Student: What chemical problem does this site on the DUF427 domain-containing protein from Chloroflexota pose?

The target is: MVKLESDSSKPKVSIEYPNITITIEFAGVVVASTSRAIKVTATGMHSEYYIPSQDIKMQFLYPMHYSIWSKDNGKVTFWTLRIRGREAEAAAWSYFNPSPACRVIKDYISFEPISVDKYSLSA

The starting minibinder is: SEEIARKGQAFMNDLPPTDDQLQQLQAILHNPKLKKEFEEQYKDLLEKKGITIDELREKVDENSRIASKWVERRRAQ

Predicted complex (target, then binder):
């Protein structure tokens, strides 16, 4: 019988509501612009900014037919960014059912900075 | 193909593997002996989802590539 093993350890997570504006550009288009981003930092990881879909031009995001399951926050949905014939595969992700500590970012979207043309933070 | 991707994801949703377990699954499906044992163990689920073991390996490889890149890019050090 083939068995899969699990690591039971869990990192600490901090959640912040920074007073900043985030602007994301791809293929000459401002895809996202928000002053309502949620900053999430897990131990050992870069801080990540989660953006409500209301502040994103969602017509340019295409859900992928794959997910992974993070041990901390469950199912991760990936999005491909597609504009004007350019594509950035898996350029963004969202959590379908995050842990209670991270429930505020349910269905919010985080973008991979190196997959977009501009990722700007301003105060 | 989109059809293989959809069916492979449907198979994986019934497990589902964490990112650590996805690497283990990839290793299993690339070992001939373990692949055969896994195929026998999950024969009914493979039939139900309409996917072959080799198609599942292809899906697992793709998901593993994305997961590995995602984890590495998020690591601060």
């Amino acid at each position: 019988m083939v068995k899969l093993e699990s690591d039971s350890s869990k990192p600490k997570v901090s959640i912040e509501y920074p007073n900043i504006t985030i602007t994301i550009e791809f293929a000459g288009v401002v895809v996202a612009s928000t002053s309502r981003a949620i900053k999430v930092t897990a131990t050992g990881m870069h801080s990540e900014y989660y953006i409500p879909s209301q502040d994103i031009k969602m017509q340019f995001l295409y859900p992928m037919h794959y997910s992974i399951w993070s041990k901390d926050n469950g199912k991760v949905t990936f999005w491909t960014l597609r504009i004007r014939g350019r594509e950035a595969e898996a350029a963004a992700w969202s959590y379908f059912n995050p842990s209670p500590a991270c429930r505020v970012i349910k269905d919010y979207i985080s973008f991979e900075p190196i997959s977009v043309d501009k990722y700007s933070l301003s105060a | 193909s989109e059809e293989i991707a959809r069916k492979g994801q449907a198979f994986m949703n019934d497990l589902p593997p964490t990112d650590d377990q996805l690497q283990q699954l990839q290793a299993i499906l690339h070992n001939p002996k373990l692949k055969k044992e896994f195929e026998e163990q999950y024969k009914d689920l493979l039939e139900k989802k309409g996917i072959t073991i080799d198609e599942l390996r292809e899906k697992v490889d793709e998901n593993s590539r994305i997961a590995s890149k995602w984890v590495e890019r998020r690591r601060a050090q």

Tutor: A binder must cover aromatic and aliphatic side chains on the target's strands while accommodating nearby charges and backbone groups that would otherwise bond to water. All structures and binding effects here are computed, and none has been tested experimentally.

Student: Binder P16 rests on target W69, while A76 touches target M45 and bonds to G44, backbone to backbone. What is the expected outcome of P to Q at position 16 with A to V at position 76?

Tutor: Probably improved binding, so this candidate becomes the template, the design that subsequent substitutions build on. Glutamine stays against target W69. Valine keeps the bond and packs against target G44, M45 and H46, a plausible source of the gain, though neither substitution is isolated.

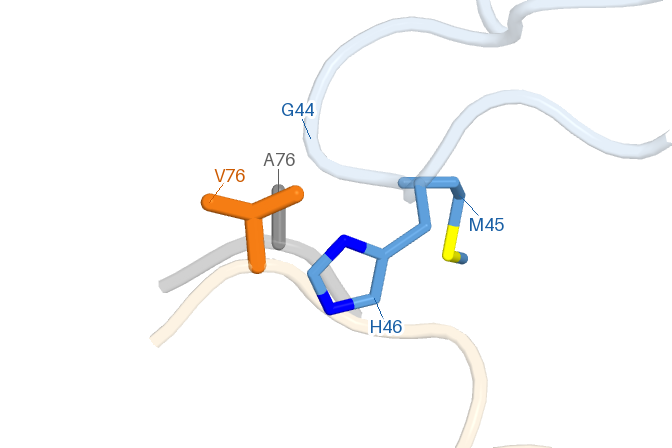
A to V at position 76, with the old side chain gray, the new one orange and target G44, M45 and H46 blue. These views use one predicted model apiece and draw its polar contacts as dashes; the text goes by what most predictions agree on, which may be fewer bonds.

Student: Binder L15 grazes target L4, and R73 lies against target E112 and I114. What happens with L to A at position 15 and R to K at position 73?

Tutor: Predicted binding weakens. Neither new residue holds a contact, and the binder shifts. Lysine may lack arginine's reach, or alanine may support the first helix less well.

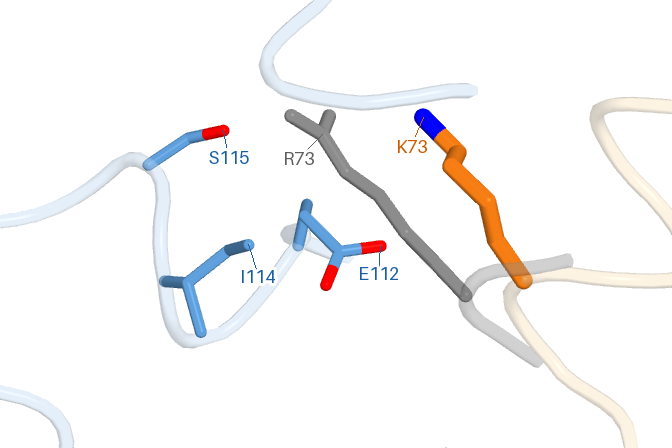
R to K at position 73, with target E112, I114 and S115.

Student: Binder E2 brushes target H65, and E62 meets target Y66. Is E to L at position 2 with E to P at position 62 better, worse or a tie?

Tutor: Far worse in the prediction, with no reliable placement on the target. Proline lacks a backbone amide hydrogen and probably disrupts the fourth helix, which supplies much of the interface.

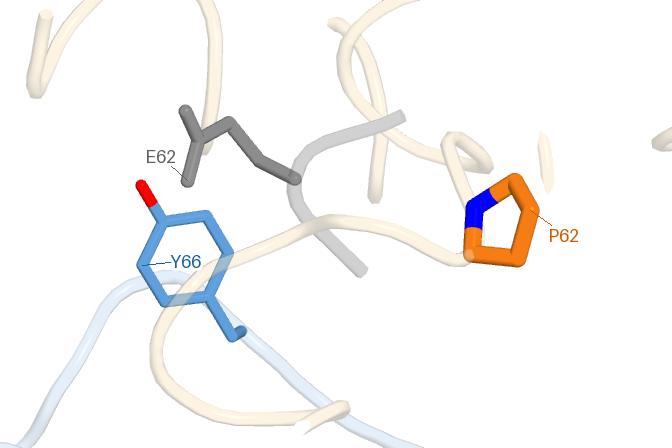
E to P at position 62, overlaid on the earlier pose beside target Y66.

Student: Binder Q24 touches target L4 and bonds to E5's backbone; W70 contacts target I68, V76, F78, W93 and Y95. What should I expect from Q to R at position 24 with W to L at position 70?

Tutor: Probably greatly diminished binding, and no convincing complex emerges. Leucine seems too small for that broad hydrophobic patch, although the arginine could also contribute.

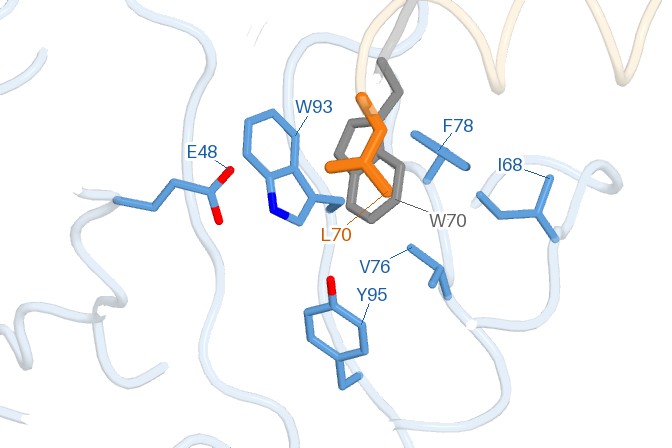
W to L at position 70, with target I68, V76, F78, W93 and Y95.

Student: Binder E2 skims target H65, while R75 touches target M45 and bonds through its backbone to H46. What happens with E to D at position 2 and R to L at position 75?

Tutor: Predicted binding is roughly unchanged, so the template stays. Aspartate makes no lasting contact, and leucine preserves both of arginine's interactions, suggesting that the charge is dispensable.

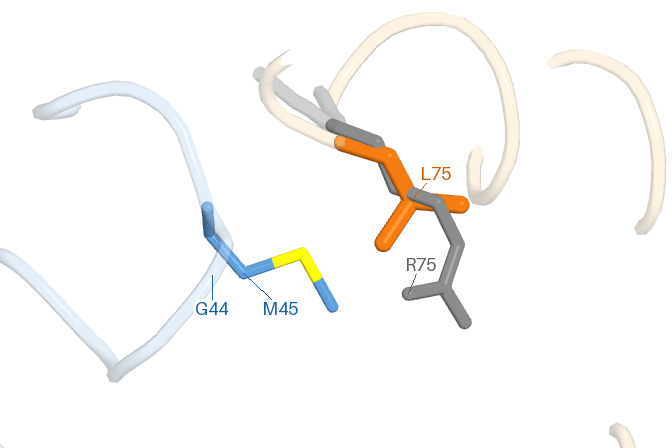
R to L at position 75, with target G44 and M45.

Student: Binder F38 rests on target V2, which L34 just reaches. How would you tag L to Q at position 34 with F to W at position 38?

Tutor: A predicted tie, which is not carried forward. Both positions lose touch with the target, and packing on target L4 declines. These contacts may contribute little.

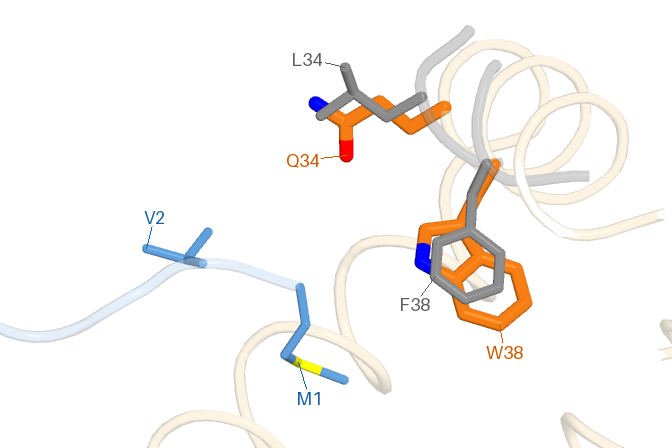
F to W at position 38 and L to Q at position 34, with target M1 and V2.

Student: Binder F38 contacts target V2, and binder V76 covers target G44, M45 and H46. What is expected of F to Q at position 38 with V to I at position 76?

Tutor: Probably diminished binding. Isoleucine keeps valine's contacts, while glutamine loses target V2. Tryptophan loses it too without penalty, so the cause may instead be poorer packing within the binder, or binder Q9's lost bond to target S67.

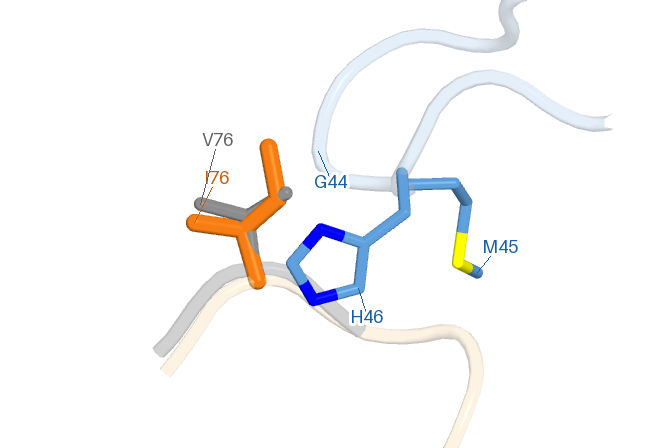
V to I at position 76, with target G44, M45 and H46.

Student: Binder L15 grazes target L4, and Q41 touches target V2 and bonds to its backbone. What happens with L to P at position 15 and Q to M at position 41?

Tutor: Predicted binding gets much weaker, leaving the pose uncertain. Proline may distort the first helix, and methionine cannot reproduce glutamine's hydrogen bond.

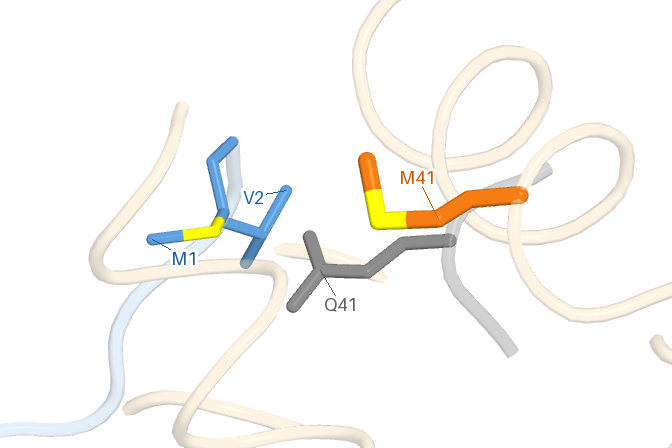
Q to M at position 41, overlaid on the earlier pose beside target M1 and V2.

Student: Binder A67 touches target I68, and binder V76 lies along the target's G44 loop. Better, worse or tie for A to I at position 67 with V to P at position 76?

Tutor: Worse, as modeled. Isoleucine additionally reaches target F78, but proline loses the backbone bond to target G44, and binder R74 loses its own to target H46. Proline probably spoils the tail's backbone pairing.

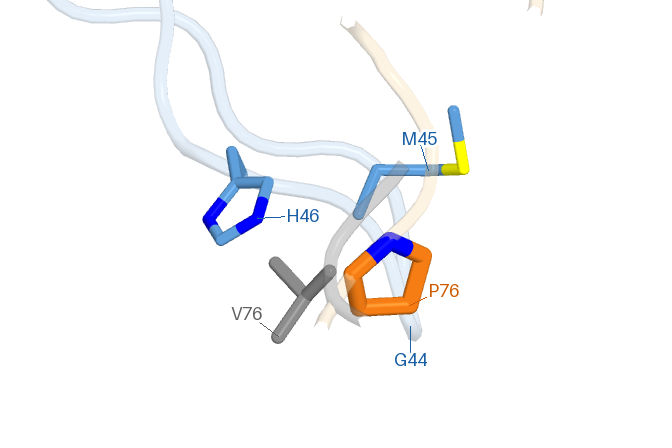
V to P at position 76, with target G44, M45 and H46.

Student: Binder P17 sits against target W69, and L25 brushes target L4. What is the expected outcome of P to I at position 17 with L to G at position 25?

Tutor: Probably much weaker binding. The binder moves, isoleucine only skims target W69, glycine holds no contact, and binder M12 leaves that same ring. Removing a rigid proline and putting glycine in a helix may both loosen the fold.

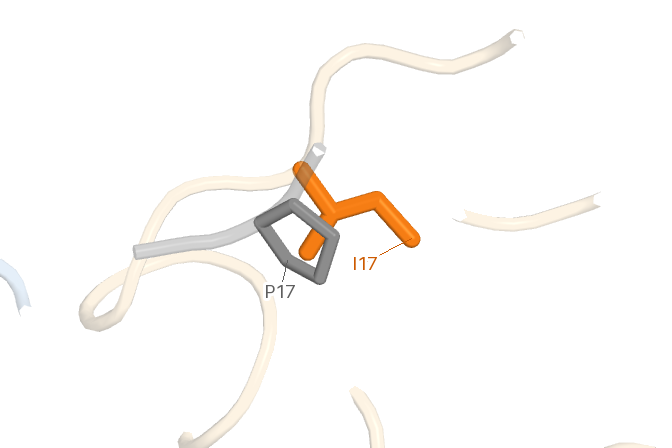
P to I at position 17, with the old binder overlaid on the new pose.

Student: Binder E37 grazes target M1 and V2, while Q41 bonds to target V2's backbone. What happens with E to I at position 37 and Q to W at position 41?

Tutor: Modeled binding gets weaker. Isoleucine meets target V2 and tryptophan meets target M1, but the hydrogen bond disappears. The added nonpolar contact apparently fails to compensate.

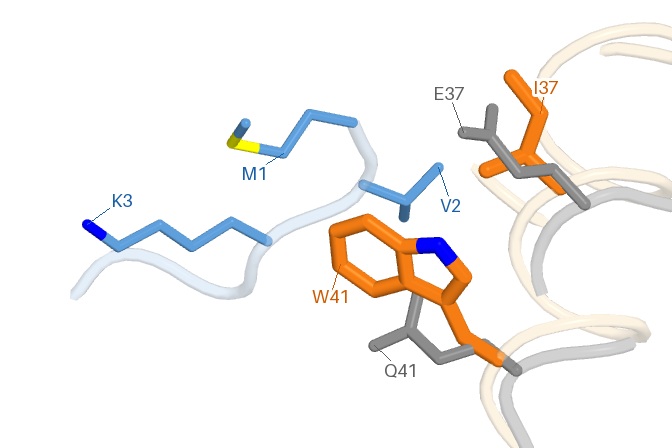
Q to W at position 41 and E to I at position 37, with target M1, V2 and K3.

Student: Binder N63 touches target Y66 and bonds to the backbone of S67. How would you tag N to L at position 63?

Tutor: Far better in the prediction, making this the template. Leucine keeps target Y66 but gives up the bond, while binder W70 gains target S70 and binder R74 gains target W93. Leucine favors helices and is cheaper to bury than asparagine, which likely outweighs the lost bond beside this aromatic ring.

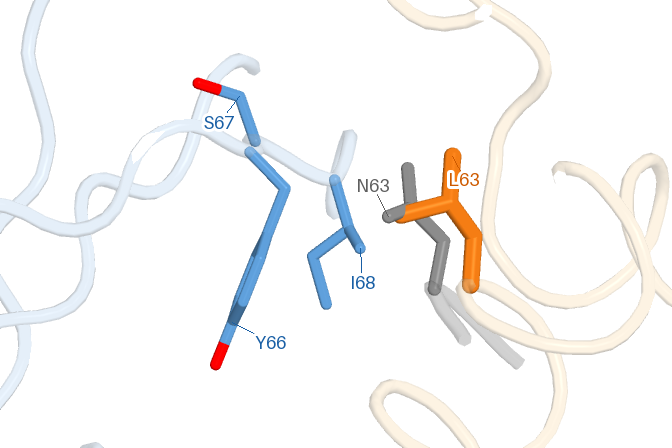
N to L at position 63, with target Y66, S67 and I68.

Student: Binder Q9 touches target Y66 and bonds to S67. Binder R74 forms a salt bridge with target E48, touches W93 and bonds to H46 and Y95. What should I expect from Q to H at position 9 with R to L at position 74?

Tutor: Probably greatly diminished binding, without a dependable pose. Leucine cannot replace arginine's charge pairing or side-chain hydrogen bonding, though histidine may share responsibility.

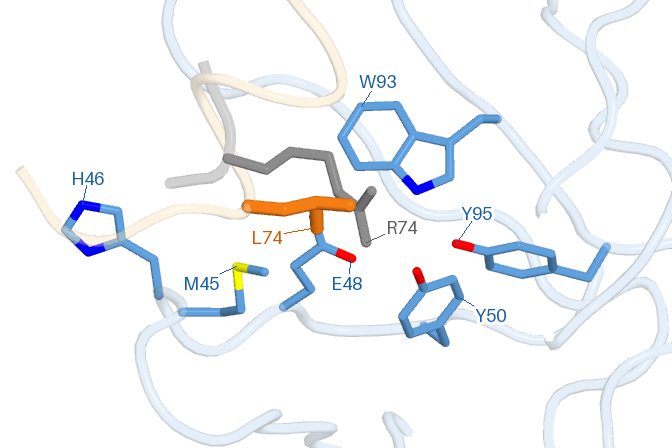
R to L at position 74, with target H46, E48, W93 and Y95.

Student: Binder D19 pairs its backbone with target W69, and K59 now only brushes target Y66. What happens with D to F at position 19 and K to Y at position 59?

Tutor: Predicted binding improves, and both enter the template. Phenylalanine merely grazes target I68 and W69, whereas tyrosine lies against target H65 and Y66 and bonds to H65's backbone. Its ring and hydroxyl offer the likelier explanation, but the effects are not separated.

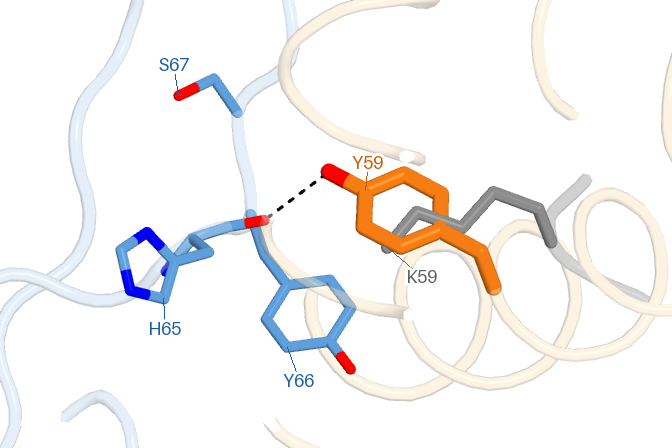
K to Y at position 59, with target H65, Y66 and S67.

Student: Binder E62 touches target Y66 near the similarly charged E89, and R73 meets target E112 and I114. Better, worse or tie for E to F at position 62 with R to Y at position 73?

Tutor: Worse, by prediction. Phenylalanine keeps target Y66 and removes the repulsion, while tyrosine keeps target E112 but trades I114 for P113. Lysine also loses target I114, so arginine's reach may matter.

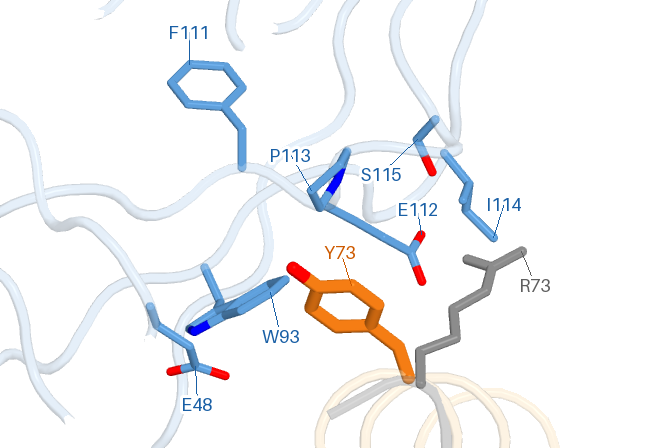
R to Y at position 73, with target E112, P113 and I114.

Student: Binder A5 rests against target H65 and Y66. What is expected of A to E at position 5?

Tutor: Probably unchanged binding, so alanine stays. Glutamate keeps both contacts, suggesting room for a longer side chain but no net benefit.

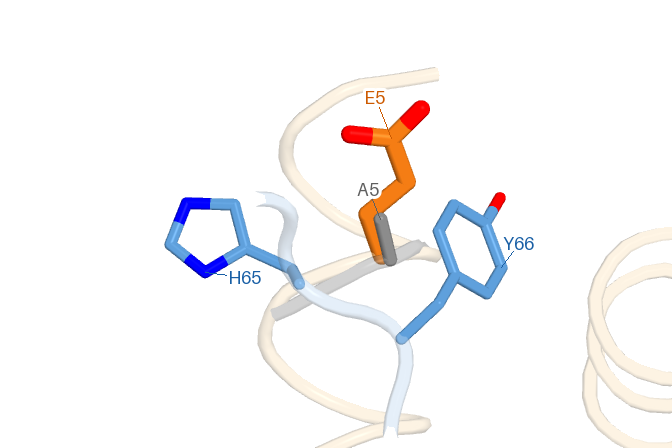
A to E at position 5, with target H65 and Y66.

Student: Which candidate is best overall?

Tutor: The template carrying Q16, F19, Y59, L63 and V76, which has a confidently modeled interface and is predicted to bind far better than the start.

Its sequence is: SEEIARKGQAFMNDLQPTFDQLQQLQAILHNPKLKKEFEEQYKDLLEKKGITIDELREYVDELSRIASKWVERRRVQ

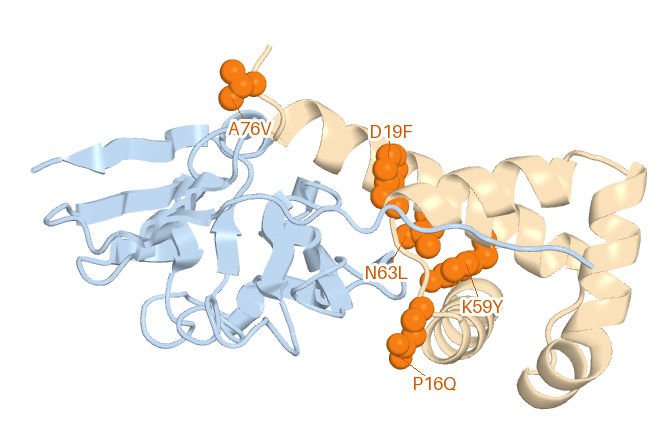
The final complex, with the target pale blue, the binder pale orange and side chains that differ from the start as orange spheres.

Student: What does this target want from a binder?

Tutor: The predictions favor a fourth helix with a hydrophobic face against target Y66, I68, F78 and W93. Leucine at position 63 has the clearest support. Paired substitutions suggest tyrosine at 59, tryptophan at 70, and arginines at 73 and 74, facing target E112 and E48 respectively.

They also favor valine at 76 with its backbone free to pair with target G44, proline at 17 against target W69, and glutamines at 9 and 41 that bond to the target's backbone. Positions 5 and 75 look tolerant. They disfavor proline or glycine in the helices, proline at 76, and shrinking position 70. Trading a polar residue for a hydrophobic one is predicted to pay at 63, but apparently not at 41 or 74.